# Variants of a minibinder against an ABM domain-containing protein

The target is an ABM domain-containing protein: MIVIHASFPLDPDRRDDALELIDDLVAESQTEDGVIDYRAATDVSDPNLVRFFEQYEDEAAFAEHGQSEHFQEFAAALPDLLAGEPDVTRFDVESAEDVEV

The starting binder: SEAARKYQQMFDELEAFRQQVAERLKLNPDAARKTGFAAAFVEQTIKQIQAGGADPDEVRKMFDGILGGLEKDMEELAAEQ

The two are predicted to dock like this:
Amino acid sequence: MIVIHASFPLDPDRRDDALELIDDLVAESQTEDGVIDYRAATDVSDPNLVRFFEQYEDEAAFAEHGQSEHFQEFAAALPDLLAGEPDVTRFDVESAEDVEV
Amino acid sequence: SEAARKYQQMFDELEAFRQQVAERLKLNPDAARKTGFAAAFVEQTIKQIQAGGADPDEVRKMFDGILGGLEKDMEELAAEQ
Repeated sequence: MIVIHASFPLDPDRRDDALELIDDLVAESQTEDGVIDYRAATDVSDPNLVRFFEQYEDEAAFAEHGQSEHFQEFAAALPDLLAGEPDVTRFDVESAEDVEV
Repeated sequence: SEAARKYQQMFDELEAFRQQVAERLKLNPDAARKTGFAAAFVEQTIKQIQAGGADPDEVRKMFDGILGGLEKDMEELAAEQ
């Protein structure tokens, strides 16, 4: 199981346009068979910083997401949306469980 | 190895793209920086996929699609200068 944490510093003048594109990206990514979870949120301390939290069943699912039209459209749009360098971290995990609270 | 060589070819193509960005967008340094950030994202993504041992022939399809889109965007921005 693969977990991705990514961060994207957005240009403040393009933030609303970027969030619309990200909303579509999230919705389409959630339709992929090997995507366990795919979410984006703005950082509480920085409303121009978007964080992605992604879970994939395996390498094939992760590679298939990267080949998707919606991912490629997002990646190609980044020059117009970014104010800084994105950061991507990968975690290779054995399992995930919900914790009762 | 063959896999390592195929990944290195993709990284070399990204470096060539960065050099093209610097030349083609020299009259718009803000667009050049932002296009550079997008290229950095692609490189980080490929490095993470490589670390997981993915077949570089599968990754090549994704890479070509994304790089082709970035090249098209760069050419459109250059035409507006």

Every structure and binding outcome here is a computational prediction, and nothing has been measured.

1. Q: Are tyrosine in place of the binder's Phe37 and histidine in place of Ile49 worth keeping? A: Yes, predicted binding improves greatly, making this variant the incumbent, the design that subsequent mutations build on. Tyr37 covers the same target loop as phenylalanine, Leu82 to Glu85. His49 stays against target Phe62, adds Ala63 and hydrogen-bonds to Glu59. That polar contact may help, though neither mutation is tested alone.

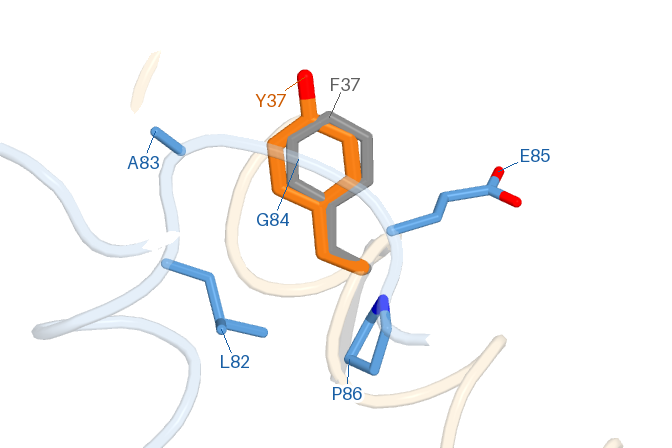
Tyrosine (orange) in place of the binder's Phe37 (gray), with target Leu82 to Pro86 in blue. Each close-up shows one of several predicted models, with close polar atoms joined by dashes; the discussion ignores those that don't recur across predictions.

2. Q: Is glycine in place of Lys61 likely to reinforce the interaction? A: No, it is predicted to undermine it, and the incumbent stays. Lysine rests against target Gln67, whereas glycine only grazes Gln72. Hydrogen bonds from binder His49 to target Glu59 and from binder Glu58 to Gln67 also disappear, suggesting that lysine steadies its neighborhood.

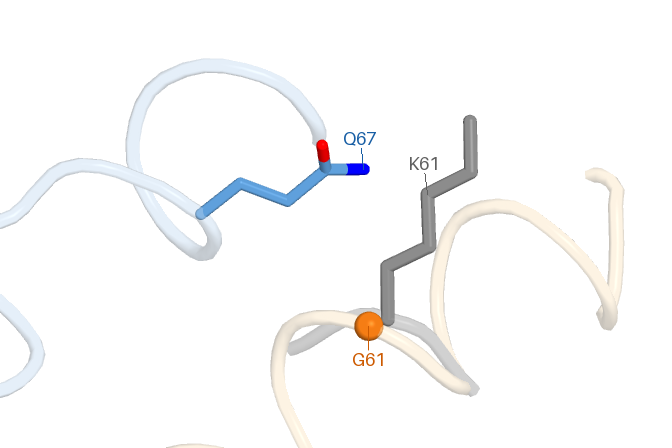
Glycine in place of Lys61, with target Gln67.

3. Q: Does alanine in place of Lys34 improve binding, or is it a liability? A: Neither; it is predicted to be neutral, and lysine stays. Alanine gives up the salt bridge to target Asp11 but still touches Pro79, so the charge pair seems dispensable.

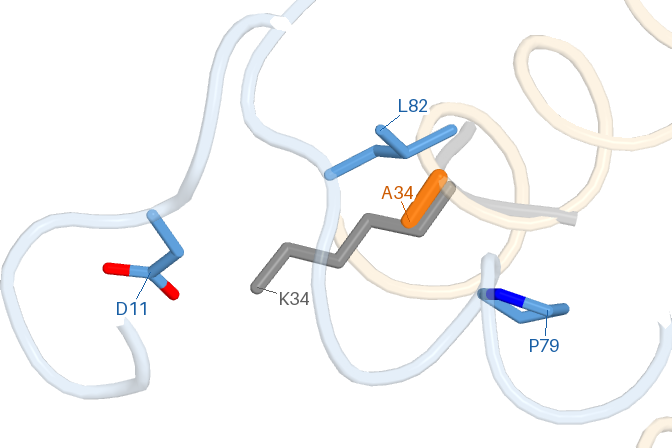
Alanine in place of Lys34, with target Asp11, Pro79 and Leu82.

4. Q: Does methionine in place of Ile66 cost us anything? A: No, it gains predicted binding and joins the incumbent. Both side chains lie against target Phe71 and Ala75, while packing against Gln72 gives way to a backbone hydrogen bond. Flexible methionine may fit this surface more comfortably.

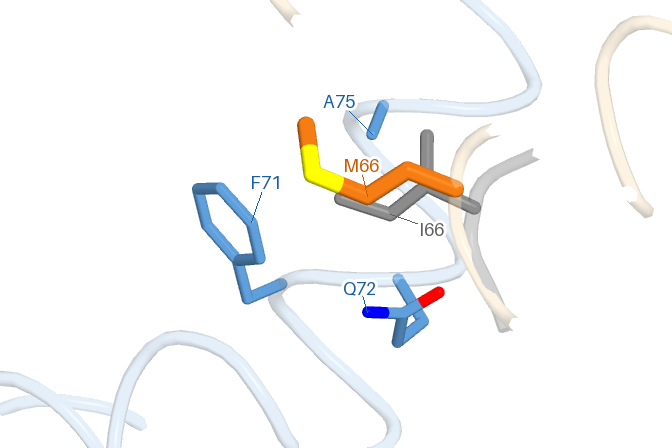
Methionine in place of Ile66, with target Phe71, Gln72 and Ala75.

5. Q: With isoleucine in place of Tyr37 and tyrosine in place of Met62, does binding drop? A: Yes, predicted binding drops sharply, and neither is kept. In the incumbent, Tyr37 covers target Leu82 to Glu85, and Met62 meets target Gly66, Phe71 and Gln72. The variant cannot be placed reliably on the target, so contacts cannot explain the loss.

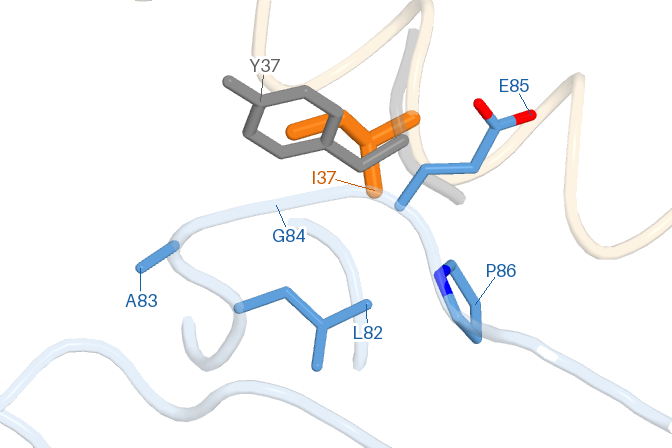
Isoleucine in place of Tyr37, with target Leu82 to Pro86.

6. Q: How would glycine in place of Ala38 and tyrosine in place of Gln48 change the interaction? A: They are predicted to weaken it greatly, so the incumbent stands. Glycine nearly loses alanine's contact with target Pro79. Tyr48 retains the hydrogen bonds to target Val88 and Arg90 but leaves Phe62. Lost packing at either site could matter, as could glycine's tendency to loosen helices.

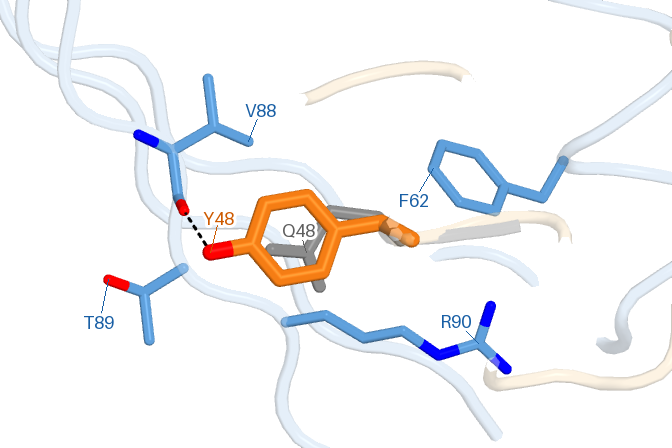
Tyrosine in place of Gln48, with target Phe62, Val88 and Arg90.

7. Q: Would histidine in place of Ala40 and threonine in place of Lys61 be worth adopting? A: No, predicted binding declines. His40 touches target Pro86 as well as Glu85, and Thr61 still meets target Gln67. The cost may lie elsewhere: binder Gln44, His49 and Glu58 lose hydrogen bonds to target Pro86, Glu59 and Gln67, respectively.

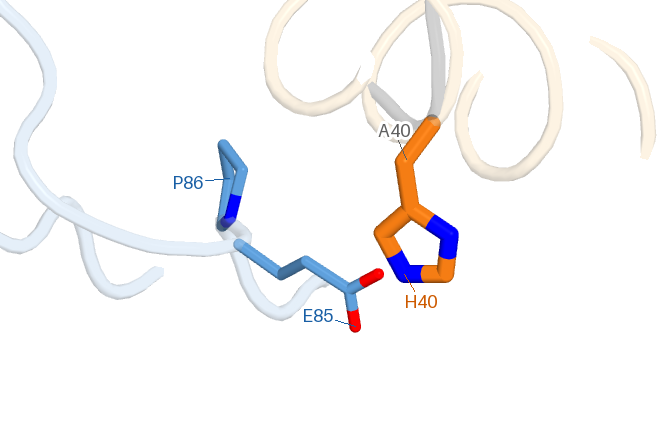
Histidine in place of Ala40, with target Glu85 and Pro86.

8. Q: Are tryptophan in place of His49 and arginine in place of Ala54 likely to reinforce the interaction? A: No, the modelled interaction is badly undermined, and both are dropped. His49 and Ala54 each contact target Glu59, and larger replacements might crowd that patch. With no dependable structure for the variant, this remains a guess.

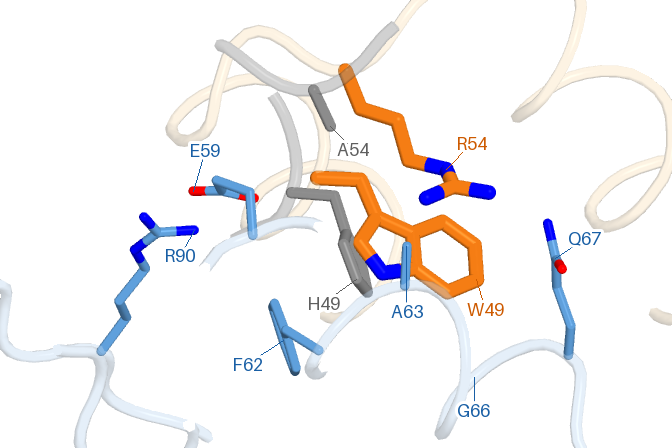
Tryptophan in place of His49 and arginine in place of Ala54, with target Glu59, Phe62 and Ala63.

9. Q: Are glutamate in place of Tyr37 and aspartate in place of Glu58 an improvement or a liability? A: They are a large predicted liability and are discarded. Glu37 hydrogen-bonds to the backbone of target Gly84 but abandons Leu82 and Ala83, and its charge may repel Glu85. The shorter Asp58 keeps only its backbone hydrogen bond to target Gln67.

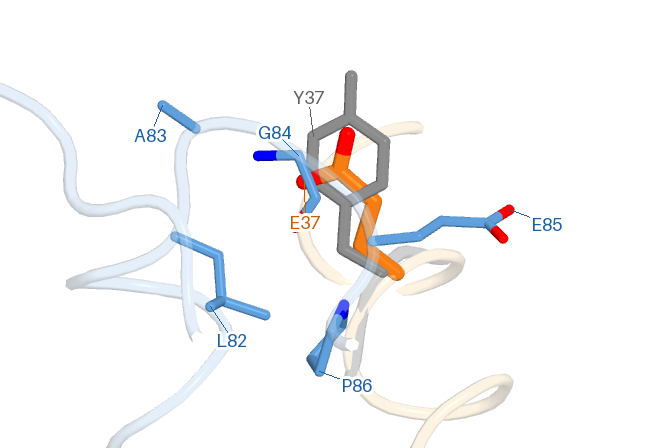
Glutamate in place of Tyr37, with target Leu82 to Pro86.

10. Q: Do serine in place of Ala40 and arginine in place of Asp73 cost any binding? A: No, computed binding improves, and both enter the incumbent. Ser40 turns simple contact with target Glu85 into a hydrogen bond. Where aspartate only brushes target Pro79, Arg73 lies against it and forms a salt bridge with Asp80. Complementing these acidic residues plausibly helps, though the credit cannot be divided.

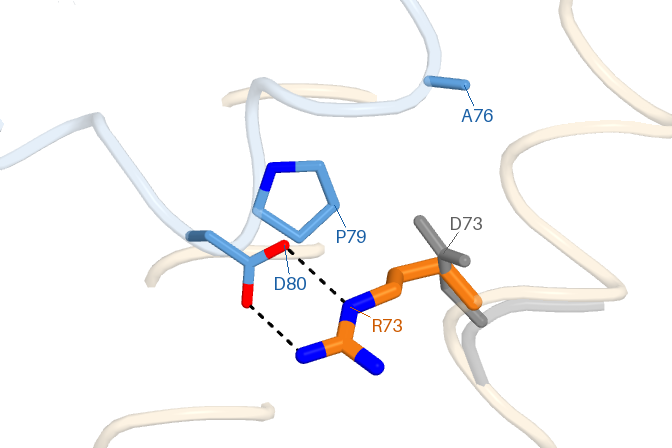
Arginine in place of Asp73, with target Ala76, Pro79 and Asp80.

11. Q: With isoleucine in place of Tyr37 and lysine in place of Gly65, does binding drop? A: Yes, steeply in the prediction, so the incumbent remains. Lys65 gains a hydrogen bond to the backbone of target Gln67, but Ile37 loses target Ala83, and binder Ser40, Gln44 and Gln48 shed contacts too. Isoleucine also features in variant 5, making it the likelier culprit.

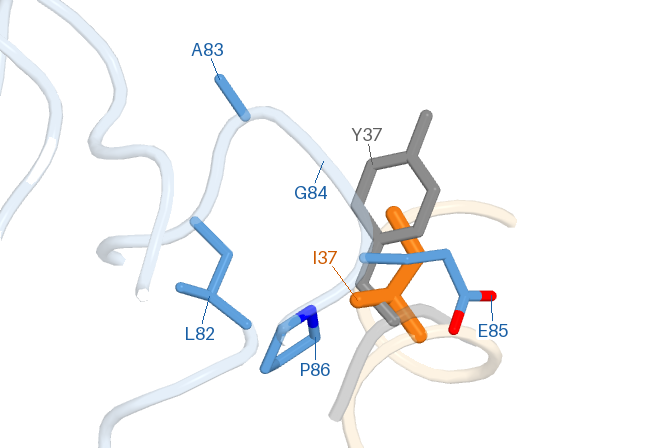
Isoleucine in place of Tyr37, with the target stretch from Leu82 to Pro86.

12. Q: How would arginine in place of Lys34 and tryptophan in place of Tyr37 change the interaction? A: Little change is expected, and neither is adopted. Arg34 loses the salt bridge to target Asp11, as alanine does. Trp37 covers target Leu82 to Glu85 just as tyrosine does, suggesting that this loop accepts different aromatic rings.

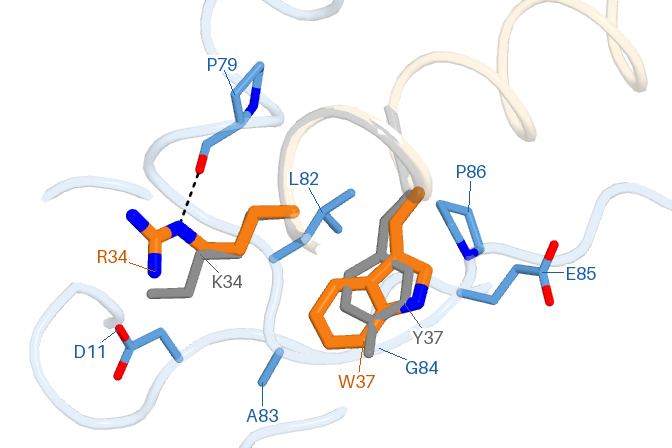
Arginine in place of Lys34 and tryptophan in place of Tyr37, with target Asp11, Pro79 and Leu82 to Pro86.

13. Q: Are leucine in place of Ile46 and methionine in place of His49 worth keeping? A: No, predicted binding declines. Position 46 has no consistent target contact either way, and Met49 touches target Phe62 and Ala63 as histidine does. Binder Gln48 loses packing against target Phe62 and Val88, so the effect may be indirect.

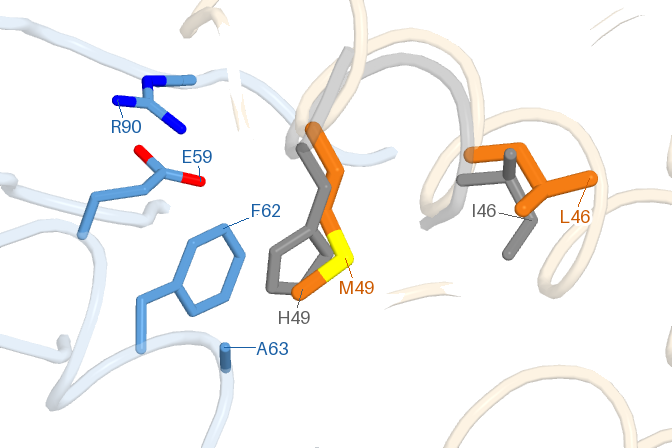
Leucine in place of Ile46 and methionine in place of His49, with target Glu59, Phe62 and Ala63.

14. Q: Is methionine in place of Thr35 likely to reinforce the interaction? A: No, the prediction leaves it about as is, and threonine stays. Either residue rests on target Pro79, and the longer side chain finds no additional partner.

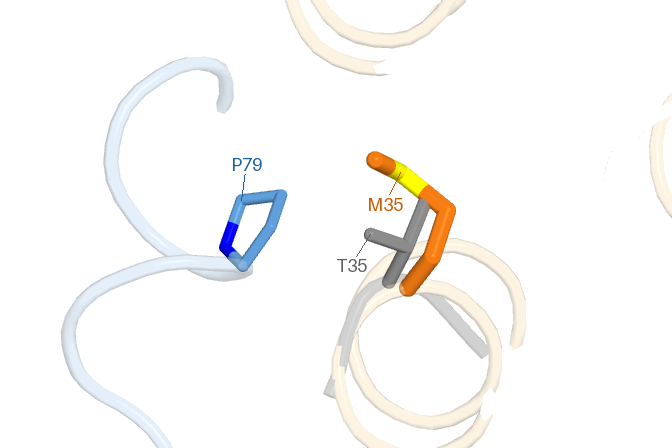
Methionine in place of Thr35, with target Pro79.

15. Q: Do lysine in place of Tyr37 and arginine in place of Gln48 improve binding, or are they a liability? A: They are a severe liability for modelled binding and are left out. Lys37 loses target Leu82 and Ala83, while Arg48 loses target Phe62 and the backbone hydrogen bond to Arg90. Charged groups may suit these partly nonpolar patches poorly, and Arg90 could repel another arginine.

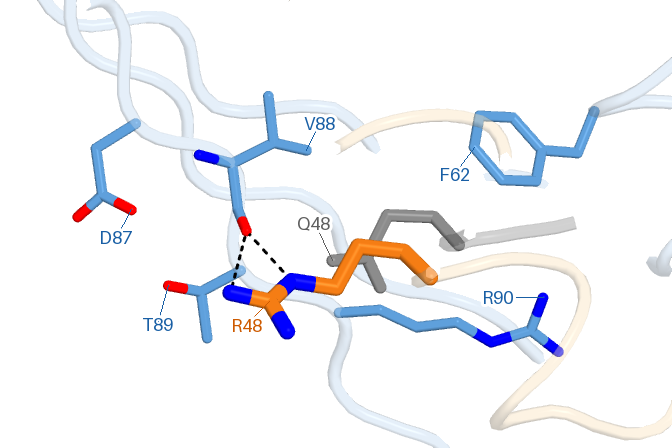
Arginine in place of Gln48, with target Phe62, Val88 and Arg90.

16. Q: Does leucine in place of Met66 cost us anything? A: No, predicted binding holds, though methionine stays. Leucine trades packing against target Ala75 for Gln72, keeping Phe71 and the backbone hydrogen bond to Gln72. Both residues lack isoleucine's branch next to the backbone, which may explain their similar fit.

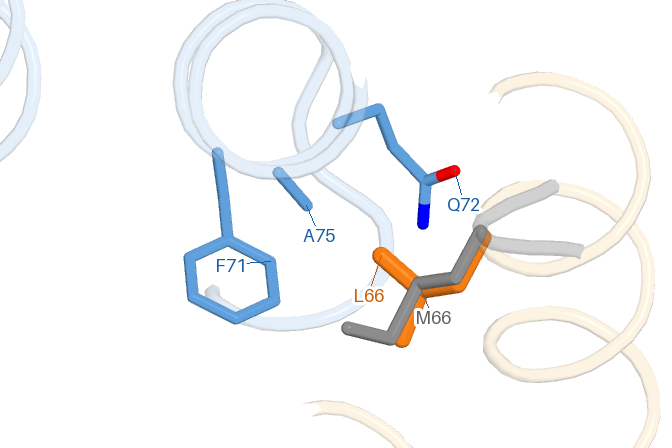
Leucine in place of Met66, with target Phe71, Gln72 and Ala75.

17. Q: With methionine in place of Thr45 and valine in place of Gln48, does binding drop? A: No, predicted binding climbs, and both are kept. Threonine scarcely reaches target Phe71, whereas Met45 lies against both Phe71 and Phe62. Val48 gives up glutamine's hydrogen bond to the backbone of target Val88 but still touches Phe62, Val88 and Arg90. Fuller hydrophobic packing probably outweighs that loss.

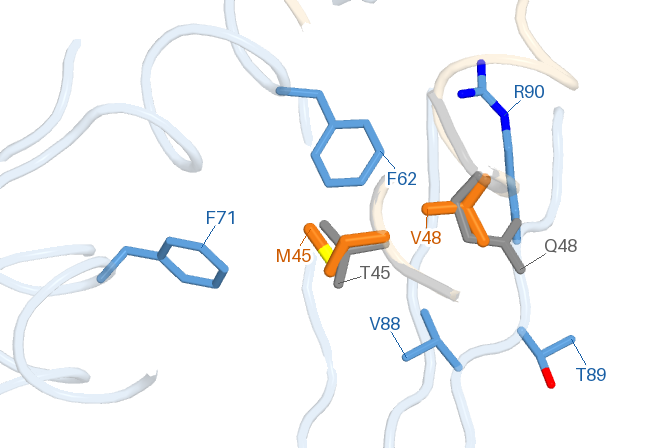
Methionine in place of Thr45 and valine in place of Gln48, with target Phe62, Phe71, Val88 and Arg90.

Variant 17 is the best overall, with far better predicted binding than the start. It carries Tyr37, Ser40, Met45, Val48, His49, Met66 and Arg73: SEAARKYQQMFDELEAFRQQVAERLKLNPDAARKTGYAASFVEQMIKVHQAGGADPDEVRKMFDGMLGGLEKRMEELAAEQ

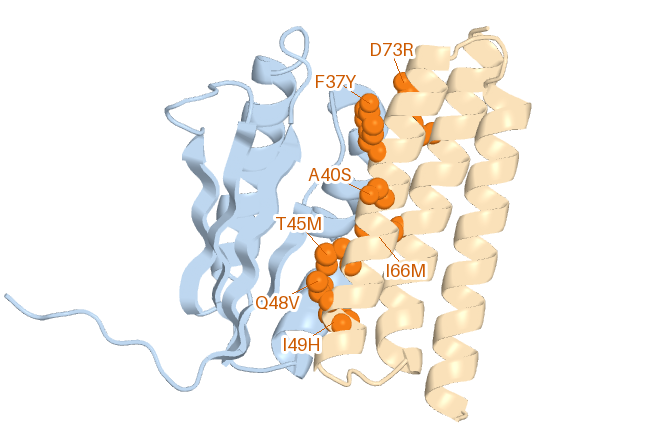
The final complex, with the target pale blue, the binder pale orange and side chains that differ from the start as orange spheres.

The predictions favor a binder with a hydrophobic center and polar edges. Binder Met45 and Val48, introduced together, cover the target's Phe62 and Phe71 patch, alongside methionine or leucine at position 66. Position 37 favors an aromatic ring over target Leu82 to Glu85. Binder Phe41 packs broadly and Gln44 hydrogen-bonds to the target's backbone, though neither is varied. At the edges, favored designs pair binder His49, Ser40 and Arg73 with target Glu59, Glu85 and Asp80, respectively, and keep binder Lys61 beside target Gln67. Binder positions 34 and 35 appear tolerant.

The predictions argue against glycine at position 61. Less certainly, because the evidence comes from paired mutations, they disfavor aliphatic or charged residues at 37, glycine at 38, tyrosine or arginine at 48, and tryptophan or methionine at 49.